Side-chain changes in a minibinder against a putative endonuclease

Our target was this sequence from a putative endonuclease of Fibrobacteraceae: MNFYRMHYVYMLLCQGGRIYTGYATDVQKRFEAHCAGKGAKFTRAFPPQKILKIFELESKHDALRLEAFIKKCAPEAKRSFIALPNGKLPDF

We began with this 89-residue minibinder: DEELEEELEKKGFSKEQIKQVKEGKKLIKEAMKSGNFEPFKNFVKKHLGPGNSALAKLVDAAISYYDELPELVMKVLLFIVIALAEPNQ

A model of the two together, with the target as the first chain:
């Protein structure tokens, strides 16, 4: 049985209007870990409030690159990513 | 590509919307080859609807990483083109 594992880059609204970007294979489970204080130092300091955006990618390599790209973005560009629909990034 | 066209048809895109996406994809290919993104930027501006100014800003941000992450930039730009063509954006 072929087991496909999809890869996600997600963006959270955290306390104080702060934006956290992360990678996961199960975004809901990862979000619950953040809420329980088991996720990251950032989200322990600034508790998550909701999931703002989820992008789906077929490869872990692409997902990690997208995560890194979004993390480097200025706040305005991060908000632009959030304005996009949820969905799978296409192959080119 | 015919795979892209079939996927968009399944998502409910009209023939006109699919033609727009294919034009945008062609312009991305040309920009990646030439290094000149102005025709693609003009395409995005032409097709912007109300409330889509965020997409133009994202295009600028993505293009700024063209040299570092060319394959990712291509995918992000195509995703923007598809989003731009969606009926309810």
């Amino acid at each position: 049985m072929n087991f496909y594992r999809m890869h996600y880059v997600y963006m959270l609204l955290c306390q104080g209007g702060r934006i956290y970007t992360g990678y996961a294979t199960d975004v809901q489970k990862r979000f619950e870990a953040h809420c329980a204080g088991k996720g990251a130092k950032f989200t322990r300091a600034f508790p998550p409030q909701k999931i703002l955006k989820i992008f789906e990618l077929e490869s872990k390599h692409d997902a990690l690159r997208l995560e890194a790209f979004i993390k480097k973005c200025a706040p305005e560009a991060k908000r632009s990513f959030i304005a996009l629909p949820n969905g799978k990034l296409p192959d080119f | 590509d015919e795979e892209l066209e079939e996927e968009l048809e399944k998502k409910g895109f009209s023939k006109e919307q699919i033609k727009q996406v294919k034009e945008g994809k062609k312009l991305i290919k040309e920009a990646m080859k030439s290094g000149n993104f102005e025709p693609f930027k003009n395409f995005v501006k032409k097709h912007l609807g109300p409330g889509n100014s965020a997409l133009a800003k994202l295009v600028d941000a993505a293009i700024s990483y063209y040299d570092e992450l060319p394959e990712l930039v291509m995918k992000v730009l195509l995703f923007i083109v598809i989003a731009l063509a969606e009926p309810n954006q």

The site combined a helical surface of the target, including Asp62, Arg65, Phe69 and Phe81, with a loop running from Leu84 to the terminal Phe92. The binder met it mainly through helices 4 and 5, while helix 2 lay against the target's Phe92. All the structures and outcomes I describe were predicted computationally, and none was verified by measurement.

The first variant had phenylalanine in place of Leu58, on binder helix 4. This substitution reduced predicted affinity. Leucine had rested on the target's Ser80, Phe81 and Leu84, whereas the ring kept Phe81 but turned toward Phe69, Cys73 and Ala77. A salt bridge from binder Glu68 to target Lys72 also disappeared, so the bulk may have disturbed the fit.

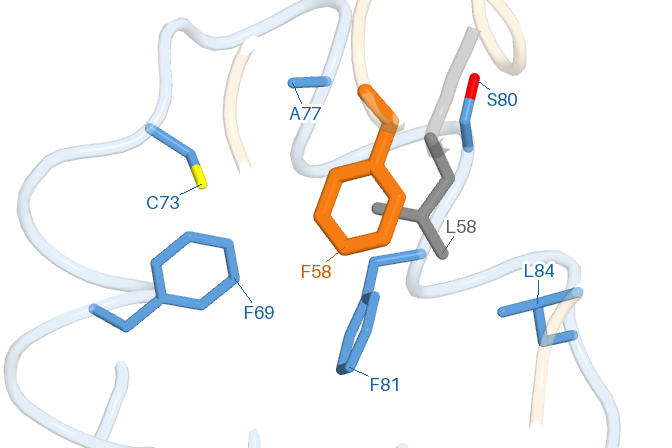
Phenylalanine (orange) in place of Leu58 (gray), with target residues including Phe69, Phe81 and Leu84 in blue. Throughout, dashed lines are the polar contacts of just the one model drawn; the text follows the consensus of the predictions, so the two can differ.

Leucine in place of Lys29, on helix 2, was predicted to be binding-neutral. Either side chain lay against the target's Phe92, suggesting that the carbon stem of lysine already supplied enough nonpolar surface.

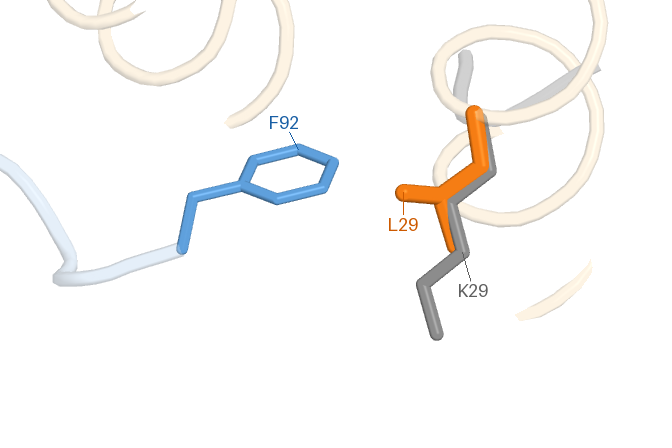
Leucine in place of Lys29, beside target Phe92.

Methionine in place of Leu72, on helix 5, was predicted to preserve affinity. Flexible and similar in size, it covered the same target residues, Arg65, Leu66 and Phe69. New salt bridges elsewhere brought no net benefit.

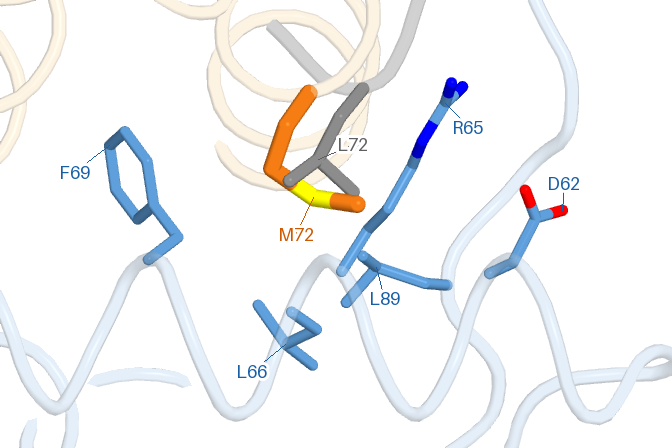
Methionine in place of Leu72, with target Arg65, Leu66 and Phe69.

With leucine in place of Ile82, farther along helix 5, the modelled complex appeared as stable as before. Both isomers sat on the target's Pro90. The starting design remained the parent sequence, meaning the best so far, on which each new mutation was made.

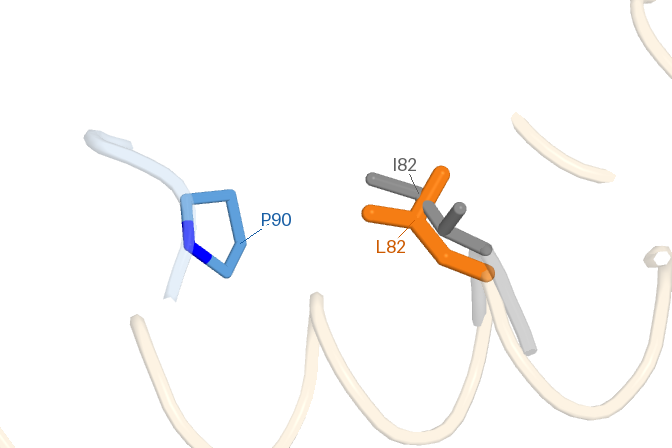
Leucine in place of Ile82, beside target Pro90.

For valine in place of Lys57, on helix 4, computed binding strength was higher than for the parent sequence. Lysine had leaned on the target's Glu76 without forming a salt bridge. Valine kept that contact and added Ala77, so a compact nonpolar group probably suited the spot. This mutation was carried forward.

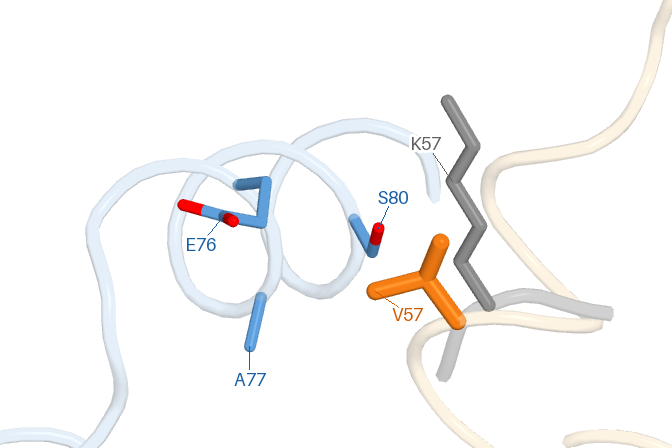
Valine in place of Lys57, with target Glu76, Ala77 and Ser80.

The binder with phenylalanine in place of Leu72 was predicted to underperform the new parent sequence by a wide margin. The ring touched the target's Leu66 and Phe69 but gave up leucine's contact with Arg65. Since methionine had been tolerated, I suspect the trouble was the ring's rigid bulk.

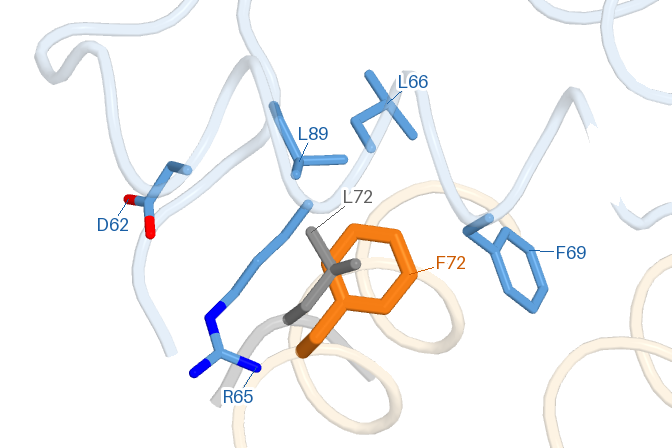
Phenylalanine in place of Leu72, with target Arg65, Leu66 and Phe69.

Putting tyrosine in place of Ala62, on helix 4, sharply reduced predicted affinity. Alanine had only grazed the target's Phe69. Tyrosine pressed on both Phe69 and Phe81, while binder Val57 lost target Ala77. There was probably too little room for so large a group.

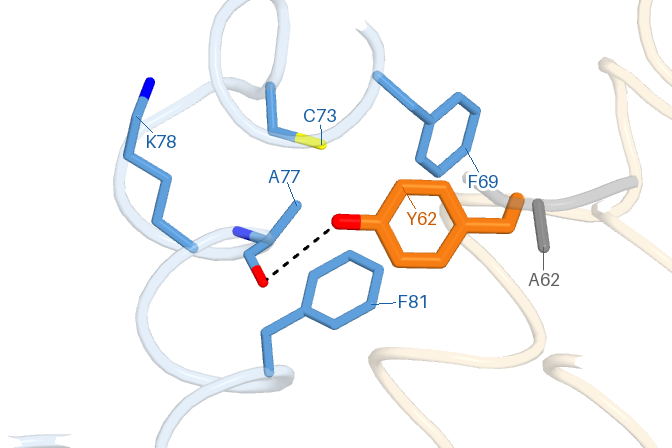
Tyrosine in place of Ala62, with target Phe69, Ala77 and Phe81.

Glutamine in place of Phe79, on helix 5, was a predicted loss for binding. The ring had nestled against the target's Phe55 and much of the loop from Leu84 to Pro90. Glutamine kept part of that loop but let go of Phe55, Gly87 and Lys88. A smaller, polar group apparently could not replace the broad aromatic face.

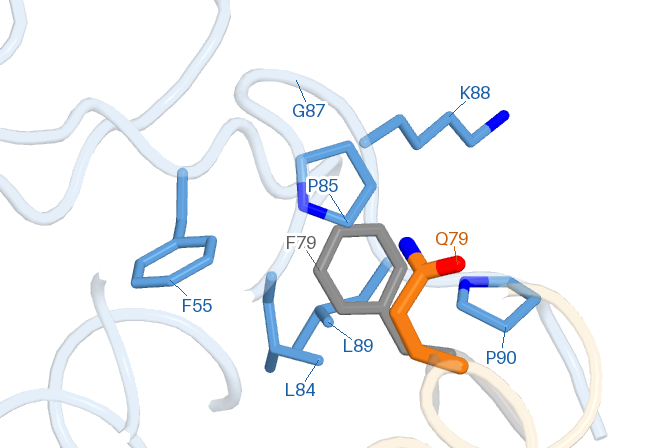
Glutamine in place of Phe79, with target Phe55, Leu84, Leu89 and Pro90.

Alanine in place of Met74, also on helix 5, was predicted to enhance affinity. It still touched the target's Phe92, and binder Met32 now did too, perhaps because the shorter side chain made room. Binder Ala62 and Tyr65 also gained contacts with target Phe69 and Lys72, respectively. Ala74 joined Val57 in the parent sequence.

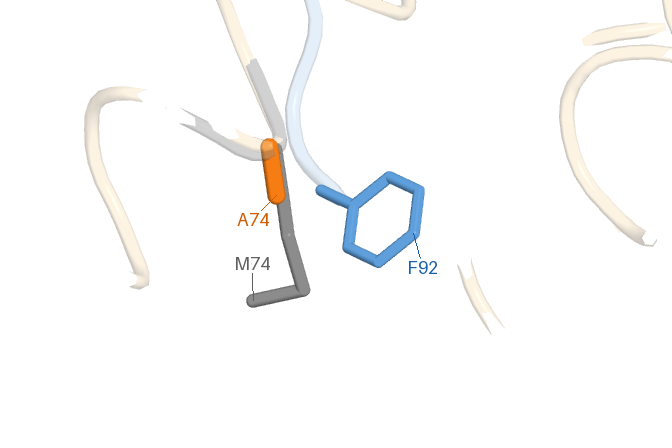
Alanine in place of Met74, beside target Phe92.

Carrying tyrosine in place of binder Phe79, the modelled complex appeared as stable as that of the parent sequence. The ring kept its packing, consistent with a preference for aromatics here. Its hydroxyl added hydrogen bonds to the target backbone at Pro85, Asn86 and Gly87, which may only have repaid the cost of leaving water. Phenylalanine stayed.

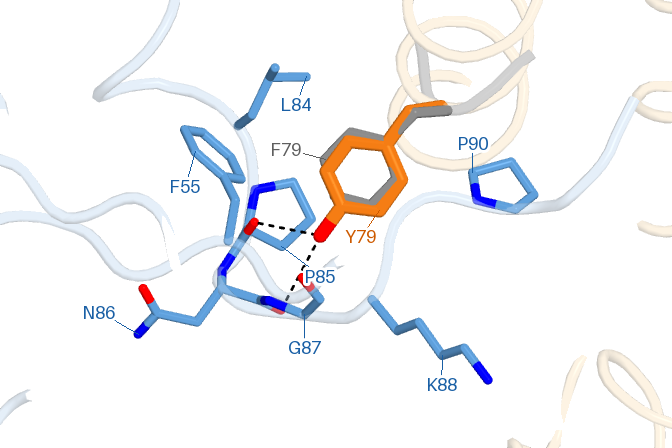
Tyrosine in place of Phe79, with target Phe55, Pro85, Asn86 and Gly87.

With glutamine in place of Glu86, in the loop after helix 5, predicted binding strength was level with the parent sequence. Both residues merely brushed the target's Pro85, so the charge seemed to matter little. The mutation was not kept.

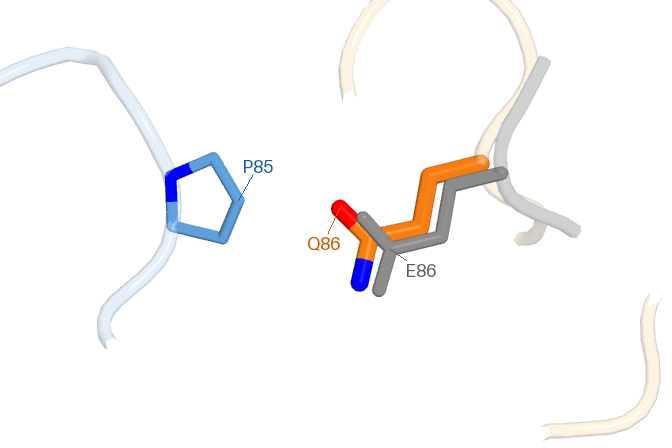
Glutamine in place of Glu86, near target Pro85.

The binder with alanine in place of Val76, on helix 5, fell far behind the parent sequence in predicted binding. Valine had reached the target's Phe81, but alanine made no lasting contact. Binder Met32 and Ala62 also slipped off target Phe92 and Phe69. Trimming this side chain probably left a cavity in the interface.

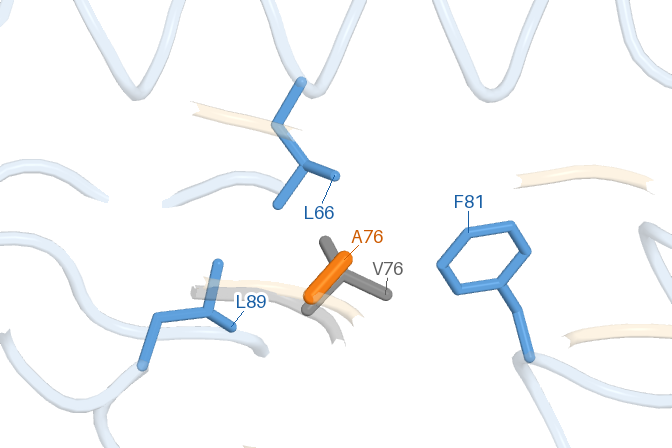
Alanine in place of Val76, with target Leu66, Phe81 and Leu89.

Aspartate in place of Leu69, in the binder loop between helices 4 and 5, enhanced predicted affinity. Leucine had simply rested against the target's Arg65, whereas aspartate formed a salt bridge with it, as did binder Glu71. This charge pairing seemingly outweighed losing the contacts of binder Tyr65 and Glu68 with target Lys72. Asp69 entered the parent sequence.

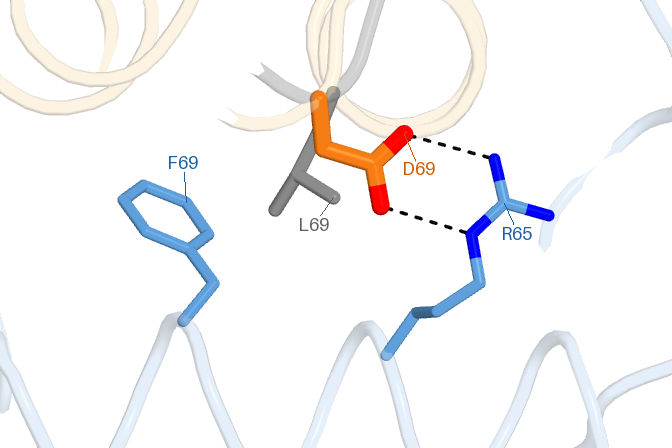
Aspartate in place of Leu69, with target Arg65 and Phe69.

Glutamine in place of binder Leu58 was a computed loss for binding. It retained leucine's contacts with the target's Ser80, Phe81 and Leu84, and added a hydrogen bond to the Ser80 backbone. Burying a polar amide beside those greasy side chains likely cost more than the bond returned.

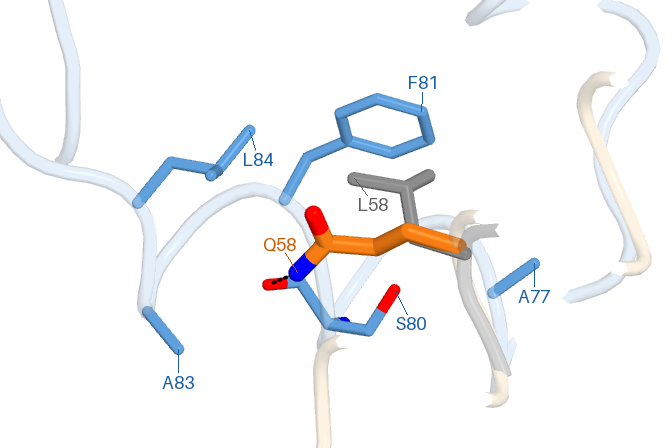
Glutamine in place of Leu58, with target Ser80, Phe81 and Leu84.

Lysine in place of Tyr65, on helix 4, was predicted to reduce affinity relative to the parent sequence. Lysine still touched the target's Phe69, but binder Ala62 and Val76 no longer did. The tyrosine ring may have helped hold that cluster together.

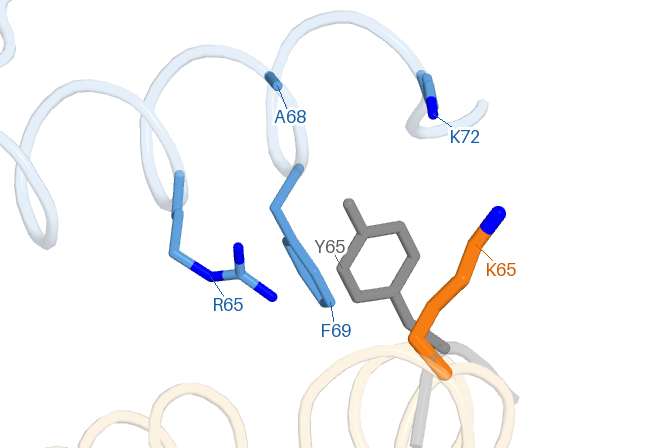
Lysine in place of Tyr65, with target Arg65, Phe69 and Lys72.

With tryptophan in place of Leu78, on helix 5, the modelled complex appeared less stable. Tryptophan kept the target's Pro90 and Phe92 and hydrogen-bonded to the backbone of Asp91. However, binder Ile82 lost its contact with Pro90, which suggested crowding by the larger ring.

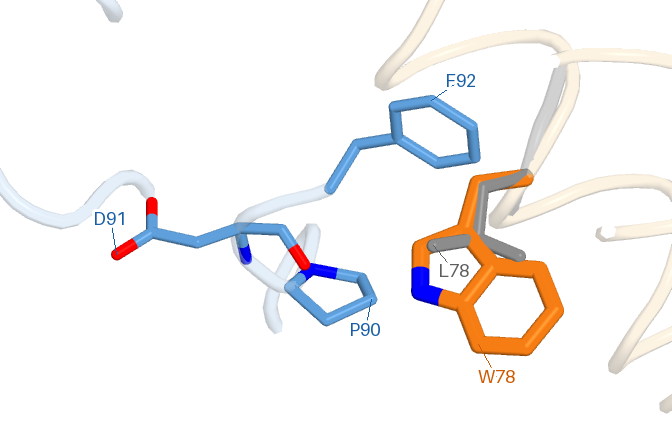
Tryptophan in place of Leu78, with target Pro90, Asp91 and Phe92.

For arginine in place of that same Leu78, expected binding strength was far lower than for the parent sequence. Arginine left the target's Pro90, though it still touched Phe92 and hydrogen-bonded to its backbone. Binder Ile28, Lys29 and Met32 all lost Phe92, so the long, charged side chain seemed to disrupt the packing around that ring.

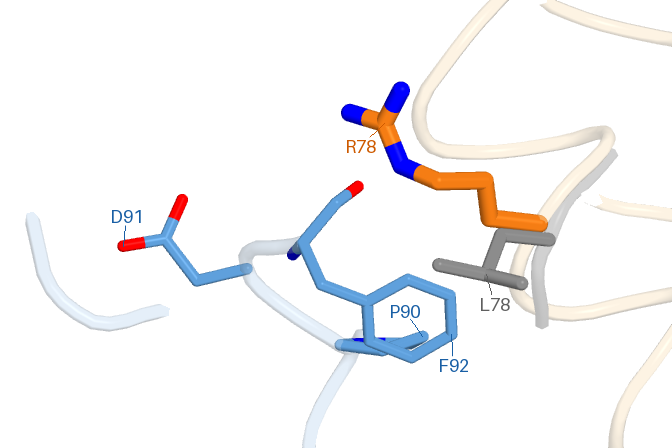
Arginine in place of Leu78, with target Pro90, Asp91 and Phe92.

The best variant of the series carried Val57, Asp69 and Ala74. It ranked far above the start, and its interface was predicted with confidence.

Its sequence was: DEELEEELEKKGFSKEQIKQVKEGKKLIKEAMKSGNFEPFKNFVKKHLGPGNSALAVLVDAAISYYDEDPELVAKVLLFIVIALAEPNQ

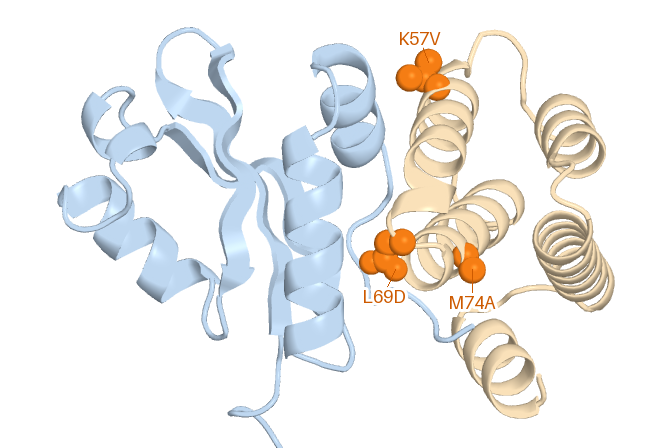
The final complex, with the target pale blue, the binder pale orange and the side chains that differ from the start as orange spheres.

So what did this target want from a binder? The predictions favored a closely fitted nonpolar core. That meant leucine at binder position 58 and valine at 76 against target Phe81, tyrosine at 65 against target Phe69, and leucine or methionine at 72. Along the target's loop, they favored an aromatic ring at binder position 79, leucine at 78, and isoleucine or leucine at 82. Compact side chains did best at 57, 62 and 74, and an acidic residue at 69 suited the target's Arg65.

The changes to avoid, by these predictions, were large rings at binder positions 58, 62, 72 and 78, a smaller side chain at 76, and flexible polar or charged groups at 58, 65, 78 and 79, even where they offered a new hydrogen bond.